# Design review: an antibody Fv against salmon kininogen

A tyrosine on a strand of the cystatin domain of Salmo salar kininogen marks this binding site, which also takes in an acidic stretch of helix and loops of charged and aromatic residues. All structures and binding outcomes here are computed from models of the complex, not measured.

Target sequence: CDDKDVEAAVDLALVKYNQKLPYGNQLALYQILESSKAQNDSCTQYFVEFNSRVTDCPAGGDKVWRDCDYLPTGNKVPRPCKATVHMSETDKKVLAVFCDPVEAP

Starting Fv: VH: EVQLVQSGAEVKKPGSSVKVSCKASGGSISNYVISWVRQAPGQGLEWMGGIDTILGTANYAQKFQGRVTITADESTSTAYMELSSLRSEDTAVYYCARGRKPYSPFSSWGQGTLVTVSS VL: NFMLTQPHSVSESPGKTVTISCTRSSGSFGLGGAYWYQQRPGSAPTTVIYRGDKRPSGVPDRFSGSIDSSSNSASLTISGLKTEDEADYYCQSPNSTKVSWVFGGGTKLTVL

Backbone model:
Amino acid sequence: CDDKDVEAAVDLALVKYNQKLPYGNQLALYQILESSKAQNDSCTQYFVEFNSRVTDCPAGGDKVWRDCDYLPTGNKVPRPCKATVHMSETDKKVLAVFCDPVEAP
Amino acid sequence: EVQLVQSGAEVKKPGSSVKVSCKASGGSISNYVISWVRQAPGQGLEWMGGIDTILGTANYAQKFQGRVTITADESTSTAYMELSSLRSEDTAVYYCARGRKPYSPFSSWGQGTLVTVSS
Amino acid sequence: NFMLTQPHSVSESPGKTVTISCTRSSGSFGLGGAYWYQQRPGSAPTTVIYRGDKRPSGVPDRFSGSIDSSSNSASLTISGLKTEDEADYYCQSPNSTKVSWVFGGGTKLTVL
Repeated sequence: CDDKDVEAAVDLALVKYNQKLPYGNQLALYQILESSKAQNDSCTQYFVEFNSRVTDCPAGGDKVWRDCDYLPTGNKVPRPCKATVHMSETDKKVLAVFCDPVEAP
Repeated sequence: EVQLVQSGAEVKKPGSSVKVSCKASGGSISNYVISWVRQAPGQGLEWMGGIDTILGTANYAQKFQGRVTITADESTSTAYMELSSLRSEDTAVYYCARGRKPYSPFSSWGQGTLVTVSS
Repeated sequence: NFMLTQPHSVSESPGKTVTISCTRSSGSFGLGGAYWYQQRPGSAPTTVIYRGDKRPSGVPDRFSGSIDSSSNSASLTISGLKTEDEADYYCQSPNSTKVSWVFGGGTKLTVL
């Protein structure tokens, strides 16, 4: 498999996280913090850490996170997220994605 | 319709500082990222930094880290950029621009402020 | 930390089509996309393309954008060139790890 961009792994993770939300508002990327990968001849597994912010897009809506604006109230602190994403030529799969609950510093 | 109105042109001596203001008229800077971009005569655009008004945090281009300070006053809908230790190569037009998030296009631009650094 | 490389100048006749390229030295345009700004002499820049291929309201449909992943480049295409299109054009891409933005060096478009 070809190497994939860390940004693609983060995108897949956020899409999956937002799809799982039962209520509330979607998260959008704020900053990629760390990344690493494990690679063999056929695929790449990405380990990514990033911060996200709450947006004005509701859970279950039609918009993707890239098209949402950050929500201006309540949830000012970016939420840390971690994900493991498997990528190969034929398969892209988010193995795990977790984001911390909102907490003021 | 929002307009970003910047403070007037300034002539400064080397070694001094300049503080340029950017006021939103007909709108607000709250909930936006306010960026500063400069353009030396005959040169291209250069991003200097920006402030996220929700978080209150500023991010700076590495070239300007340590010399630039960007702040915002939401009560007056005004952002500020201060550049210290001025040199002749800092002569440029300085623009502010407003966007909704770090990865969004700049939706509104100020008119520009010419800063001339000469002895 | 990456650079965006644009040609210094391009020229073409009215009514024709021009393409301005923007090549990113590392990383990709994928997540953040590419942004294009038009700057006429003496004026502040304005946005003509965002996220690779989208036009803000009021930008003529003869302006279009694209991204080519294989060459890691973005393109601004202006068809049906008019004399009013004569301007400097800048590409831009975000740096997601530093929460910062990078501009290309700019391209002067001359309409002869």

H: and L: mark the binder's heavy and light chains, and unprefixed residues belong to the target. Numbering is sequential along each chain. Each mutant is built on the template, the best design so far.

## Mutant 1

With L:G32N, the predicted hold on the target is firmer than the starting design's. Glycine makes no steady contact from CDR-L1, whereas the asparagine amide hydrogen-bonds to R66, and H:P102 also settles against R66. These additions plausibly outweigh the packing L:L31 loses on E7 and W65. This mutant becomes the template.

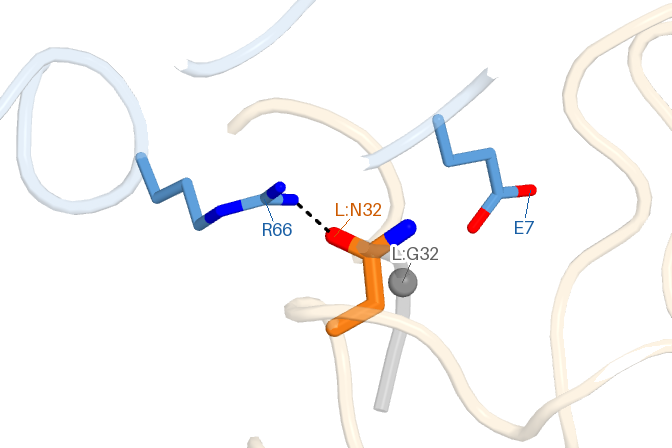
L:G32N beside E7 and R66, with the old side chain gray, the new one orange and target residues blue. In every panel, a dashed line is a polar contact in that particular model; the text goes by what most predictions agree on, which may be fewer bonds.

## Mutant 2

With L:N32S/L:P94S/L:S96F/L:K98L, modeled affinity is maintained, and the template stays. The R66 hydrogen bond disappears. In CDR-L3, phenylalanine gives up serine's hydrogen bonds to E7 and I32 but adds packing against L29. Gains and losses may cancel in the shifted pose.

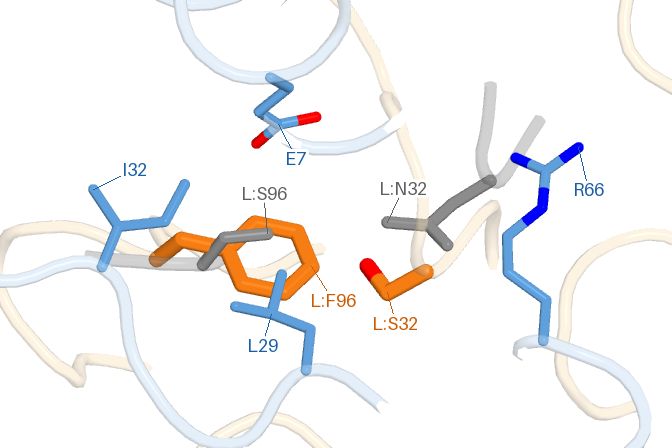
L:S96F and L:N32S with E7, L29, I32 and R66.

## Mutant 3

L:G30R is predicted to be affinity-reducing. Glycine grazes E7, while arginine only brushes A8 and R66, finding no salt bridge. The pose shifts and H:I54 leaves R53 and P72, suggesting that this template accommodates the long side chain poorly.

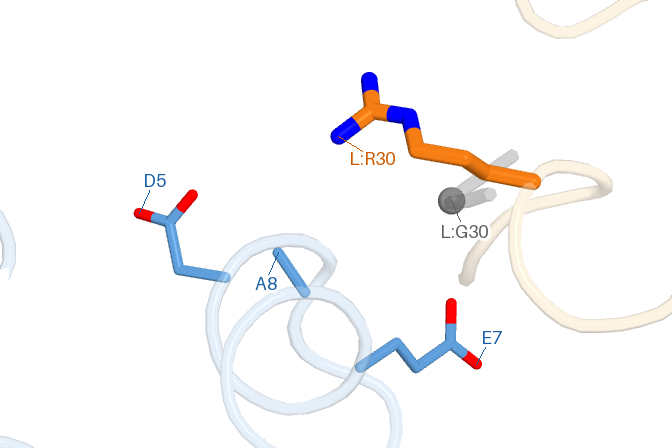
L:G30R near D5, E7 and A8.

## Mutant 4

For H:D52Y/L:S28Y/L:K98D/L:V99H, estimated affinity is lower than the template's. In CDR-H2, tyrosine replaces the R53 salt bridge with a hydrogen bond and lies against Y30 and Y70. L:Y28 reaches D2 and K4, and L:H99 bonds to the Y30 backbone. Losing the charge pair may outweigh these gains, but no swap is isolated.

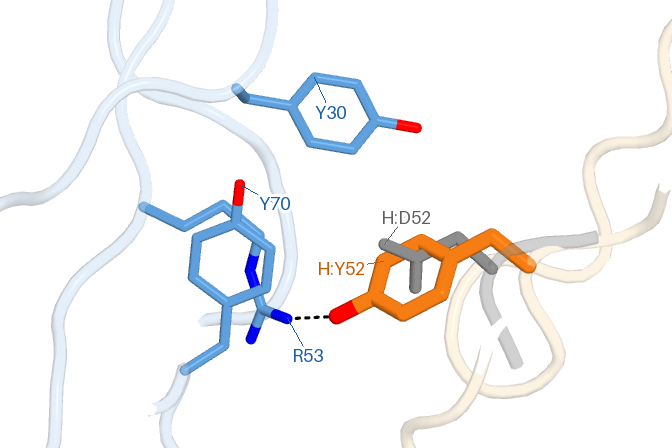
H:D52Y among Y30, R53 and Y70.

## Mutant 5

H:Y103F gives a looser predicted hold than the template. This CDR-H3 tyrosine rests on L29 and hydrogen-bonds to the Y30 backbone. Phenylalanine lacks only the hydroxyl, which suggests that the bond matters, although the mutant has no reliable pose to inspect.

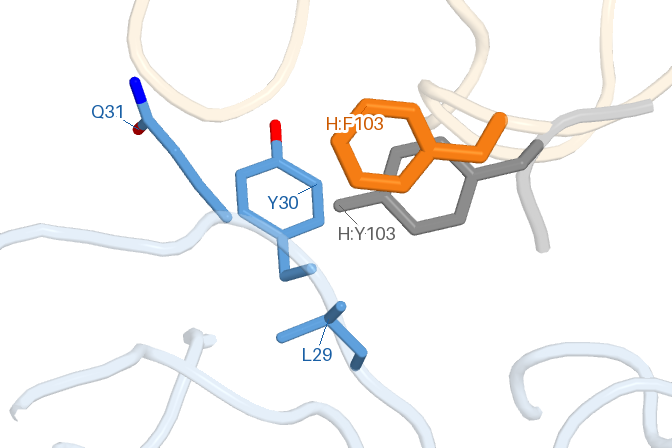
H:Y103F beside L29, Y30 and Q31.

## Mutant 6

With H:K101R/L:N32S, computed affinity decreases. Arginine keeps the D69 salt bridge and exchanges a hydrogen bond to the D67 backbone for bonds to those of R66 and C68. Serine bonds to E7 instead of R66. Elsewhere, H:R100 loses its backbone bond to Y70. These mixed changes do not clearly explain the decline.

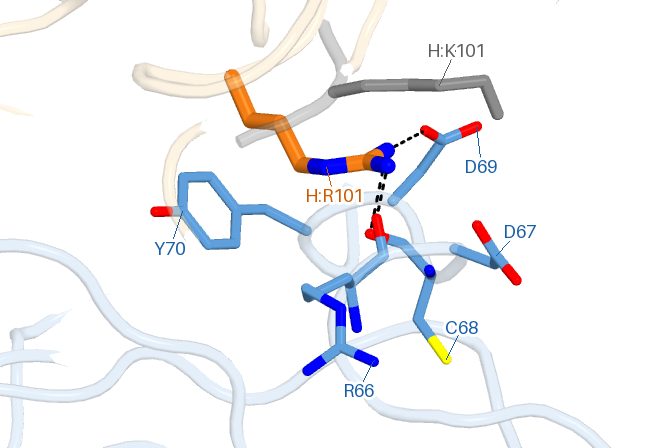
H:K101R with R66 through Y70, the old binder overlaid on the new pose.

## Mutant 7

The prediction for H:K101R/L:G30R is affinity-reducing. H:R101 again engages the loop from R66 to D69, while L:R30 rests on A8 near the like-charged K92. The pose moves, and H:R100 loses its links to D69 and Y70. Repulsion and displacement could both contribute.

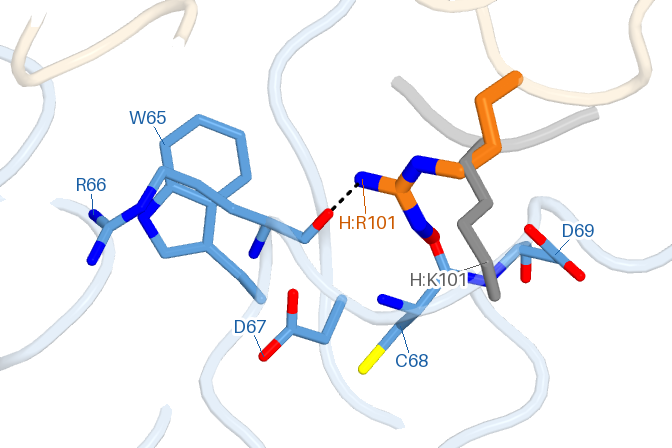
H:K101R alongside W65 through D69.

## Mutant 8

For H:T57V/H:P102I/L:G30R/L:L31I, affinity is estimated to fall below the template's. L:R30 pairs with D11, though close to the positive R66, and L:I31 adds packing on E7 and W65. However, H:I102 merely grazes Y30, where proline meets A28, W65, R66 and Y70. The shifted pose also breaks the bridge from H:D52 to R53, so heavy-chain losses may dominate.

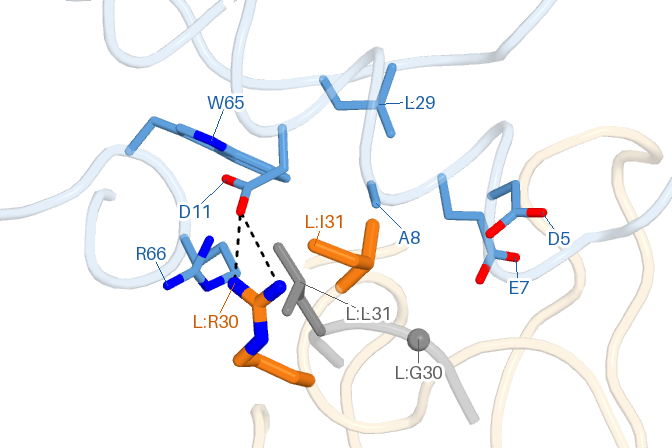
L:L31I and L:G30R with E7, D11, W65 and R66.

## Mutant 9

With L:L31R/L:N32Y, the modeled hold is looser. In the template, leucine lies against D11 and asparagine bonds to R66. Two larger neighbors might crowd this patch, but the mutant cannot be placed confidently enough to tell.

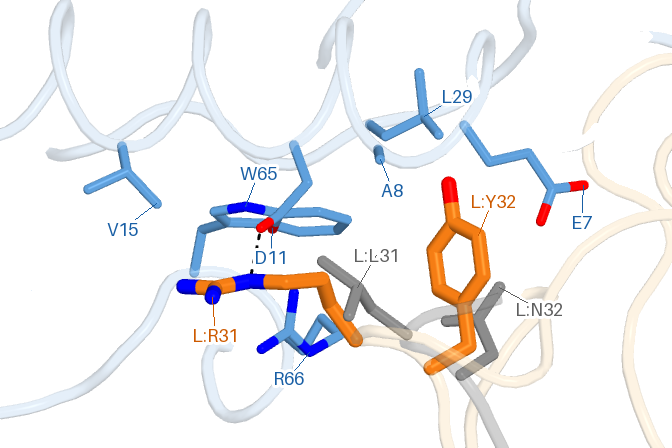
L:L31R/L:N32Y near E7, D11, W65 and R66.

## Mutant 10

With H:L55F/L:S28H, predicted affinity drops. H:L55 nestles among Y30, R53, V77 and P78, whereas L:S28 has no steady partner. A rigid ring may fit leucine's space badly, but the pose is uncertain and either swap could be responsible.

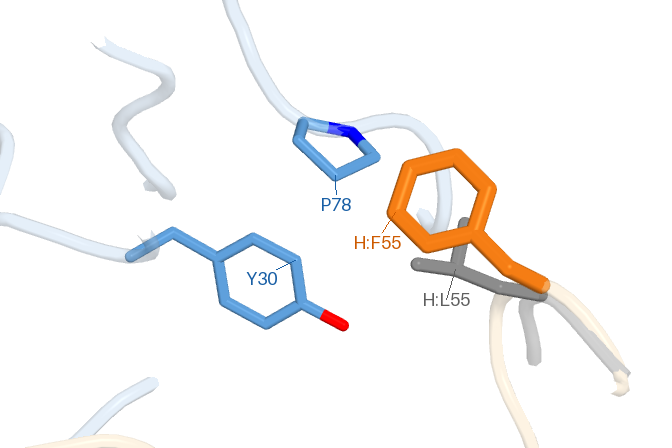
H:L55F with Y30 and P78, the old binder overlaid on the new pose.

## Mutant 11

L:N32S alone is predicted to be probably affinity-reducing. The shorter serine loses the R66 hydrogen bond and finds no steady replacement, while H:R100 releases the Y70 backbone. Asparagine's reach therefore seems useful in this template.

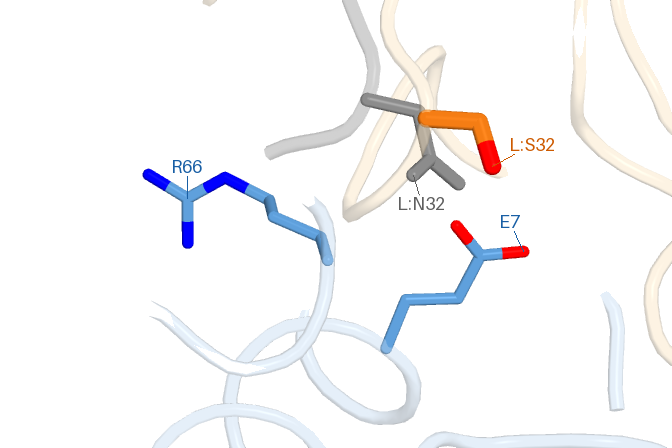
L:N32S beside E7 and R66.

## Mutant 12

For H:K101Y/H:P102V, estimated affinity is far lower than the template's. The swaps remove a lysine that bonds to the D67 backbone and pairs with D69, along with a well-packed proline. No dependable pose emerges. Losing charge and loop shape together is a plausible cause.

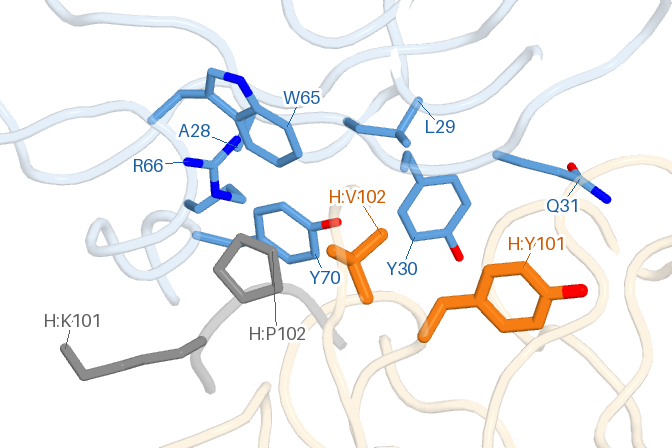
H:K101Y/H:P102V near Y30, W65, R66 and Y70.

## Mutant 13

H:K101R/L:S96Y gives a firmer predicted hold and becomes the template. Tyrosine gives up serine's hydrogen bond to E7, but keeps the backbone bond to I32 and extends the packing to L29. Arginine lies against C68 and D69 without lysine's polar bonds. An aromatic ring over the hydrophobic L29 and I32 is an appealing explanation, though neither swap is tested alone.

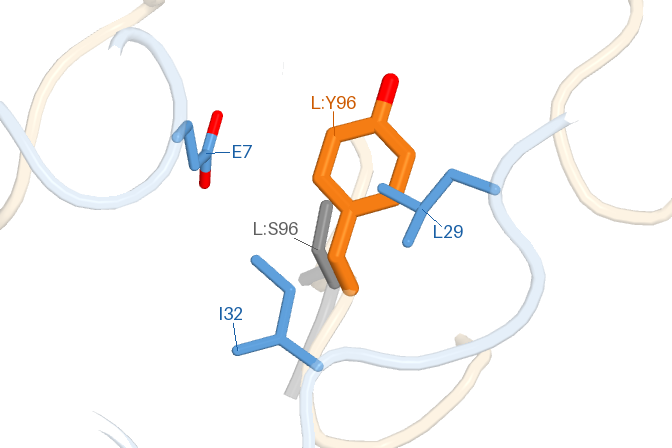
L:S96Y with E7, L29 and I32.

## Mutant 14

With H:S30K/L:L31I/L:N32S/L:N95D, modeled affinity increases, and all four swaps carry forward. Isoleucine keeps leucine's D11 contact, adds E7 and bonds to R66 through its backbone. That may compensate for serine giving up asparagine's R66 bond. H:K30 and L:D95 have no steady target contacts, and individual contributions remain unresolved.

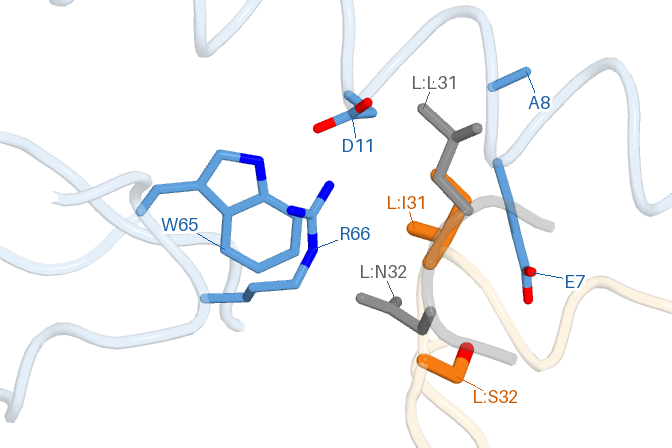
L:L31I and L:N32S with E7, D11, W65 and R66.

## Mutant 15

L:G27T/L:T97Q is computed to be affinity-neutral and is not kept. L:T27 loses glycine's glancing contacts. L:Q97 adds packing on I32 and preserves the bond to Q31, which uses the binder's backbone and so may depend little on the side chain.

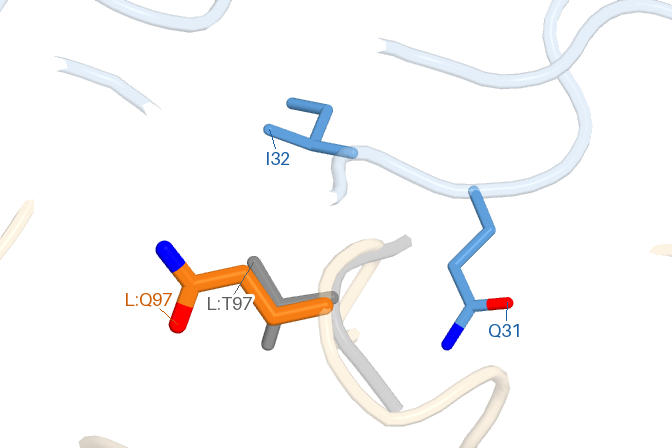
L:T97Q beside Q31 and I32.

## Mutant 16

For H:N31D/L:Y96F, estimated affinity is close to that of the template, which stays. Aspartate in CDR-H1 touches P72 just as asparagine does. Phenylalanine loses W65 but retains L29, I32 and the backbone bond, suggesting that the ring matters more here than its hydroxyl.

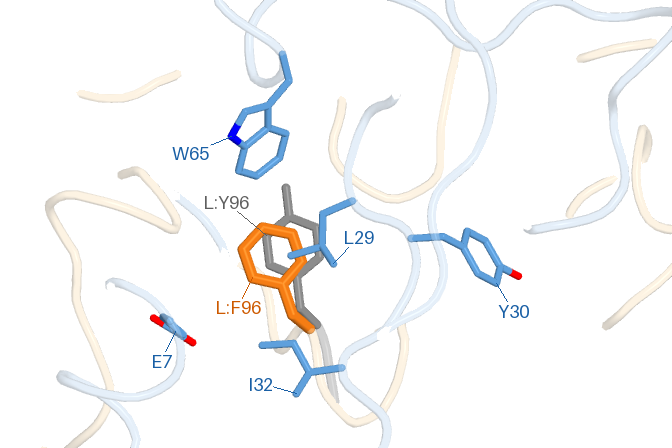
L:Y96F among L29, I32 and W65.

## Mutant 17

With L:R51N/L:T97Q, the predicted hold is neither firmer nor looser, so the template stands. In CDR-L2, the D67 salt bridge becomes a hydrogen bond, while L:Q97 adds a bond to D3 and packing on I32. H:Y103 loses its Y30 contacts, a cost that the additions may offset.

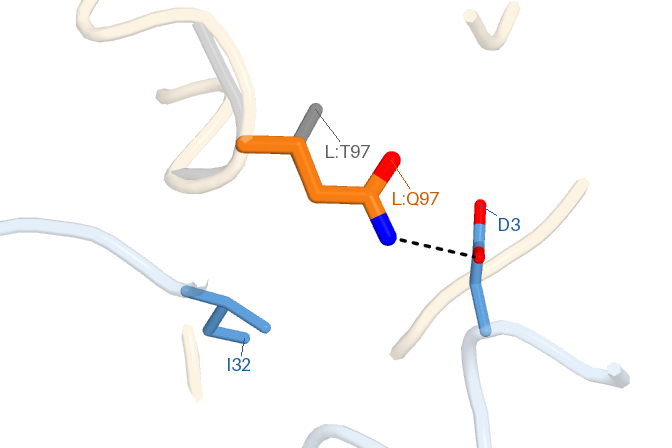
L:T97Q with D3 and I32.

## Mutant 18

With H:P102I/L:G30R, computed affinity increases, and both swaps are kept. Isoleucine spans Y30 and Y70, where proline now meets only Y70. Arginine replaces a contact-free glycine and forms a salt bridge with D11, despite nearby R66. Both swaps also appear in mutant 8, so their value seems to depend on the surrounding residues and on the pose holding.

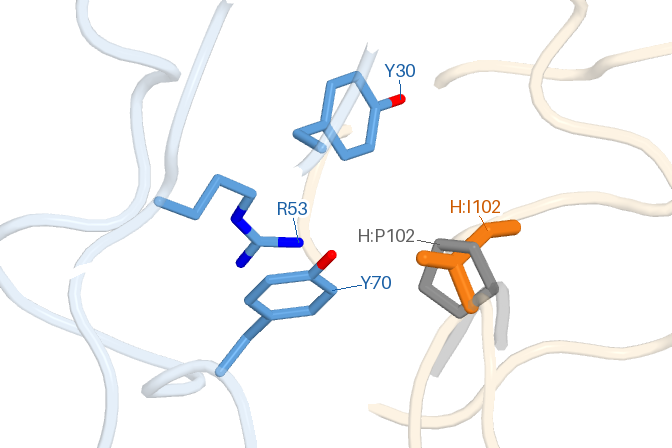
H:P102I beside Y30, R53 and Y70.

## The resulting design

Mutant 18 is the best overall, with far better predicted binding than the start and a confidently modeled interface. It carries H:S30K/H:K101R/H:P102I and L:G30R/L:L31I/L:G32S/L:N95D/L:S96Y.

Final Fv: VH: EVQLVQSGAEVKKPGSSVKVSCKASGGSIKNYVISWVRQAPGQGLEWMGGIDTILGTANYAQKFQGRVTITADESTSTAYMELSSLRSEDTAVYYCARGRRIYSPFSSWGQGTLVTVSS VL: NFMLTQPHSVSESPGKTVTISCTRSSGSFRISGAYWYQQRPGSAPTTVIYRGDKRPSGVPDRFSGSIDSSSNSASLTISGLKTEDEADYYCQSPDYTKVSWVFGGGTKLTVL

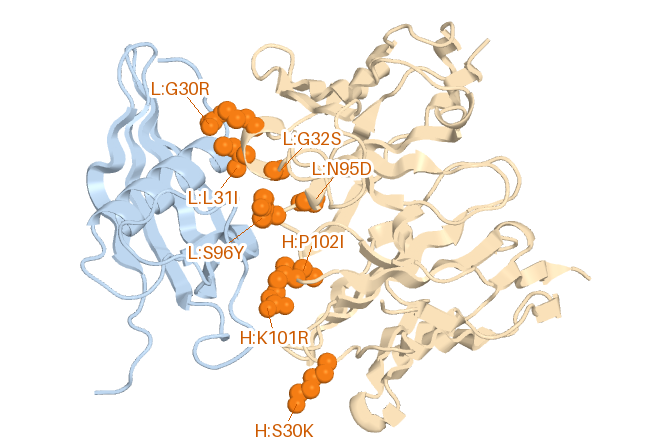
The whole final complex, with the target pale blue, the binder pale orange and side chains that differ from the start as orange spheres.

## What the target wants

The predictions favor hydrophobic cover around Y30 and Y70, supplied by H:I102 and H:Y103, with the tyrosine's hydroxyl retained. H:L55 extends that cover toward P78. Over L29 and I32, they favor an aromatic ring at L:96, either tyrosine or phenylalanine, with its backbone bond to I32 intact.

Around these patches, the models favor complementary charge: H:D52 against R53, H:R100 against D69, and a basic side chain at H:101 along the same loop. At the acidic helix, L:R30, L:I31 and L:S32 together engage D11 and E7. That preference depends on context, since L:G30R alone lowers predicted affinity on an earlier template, and L:N32S probably does too. L:51 and L:97 appear more tolerant.

The predictions argue against removing the H:Y103 hydroxyl or replacing H:101 and H:102 with tyrosine and valine. With less certainty, because the swaps come in groups, they also disfavor aromatics at H:52 or H:55, bulky pairs at L:31 and L:32, and new contacts gained by displacing the heavy chain.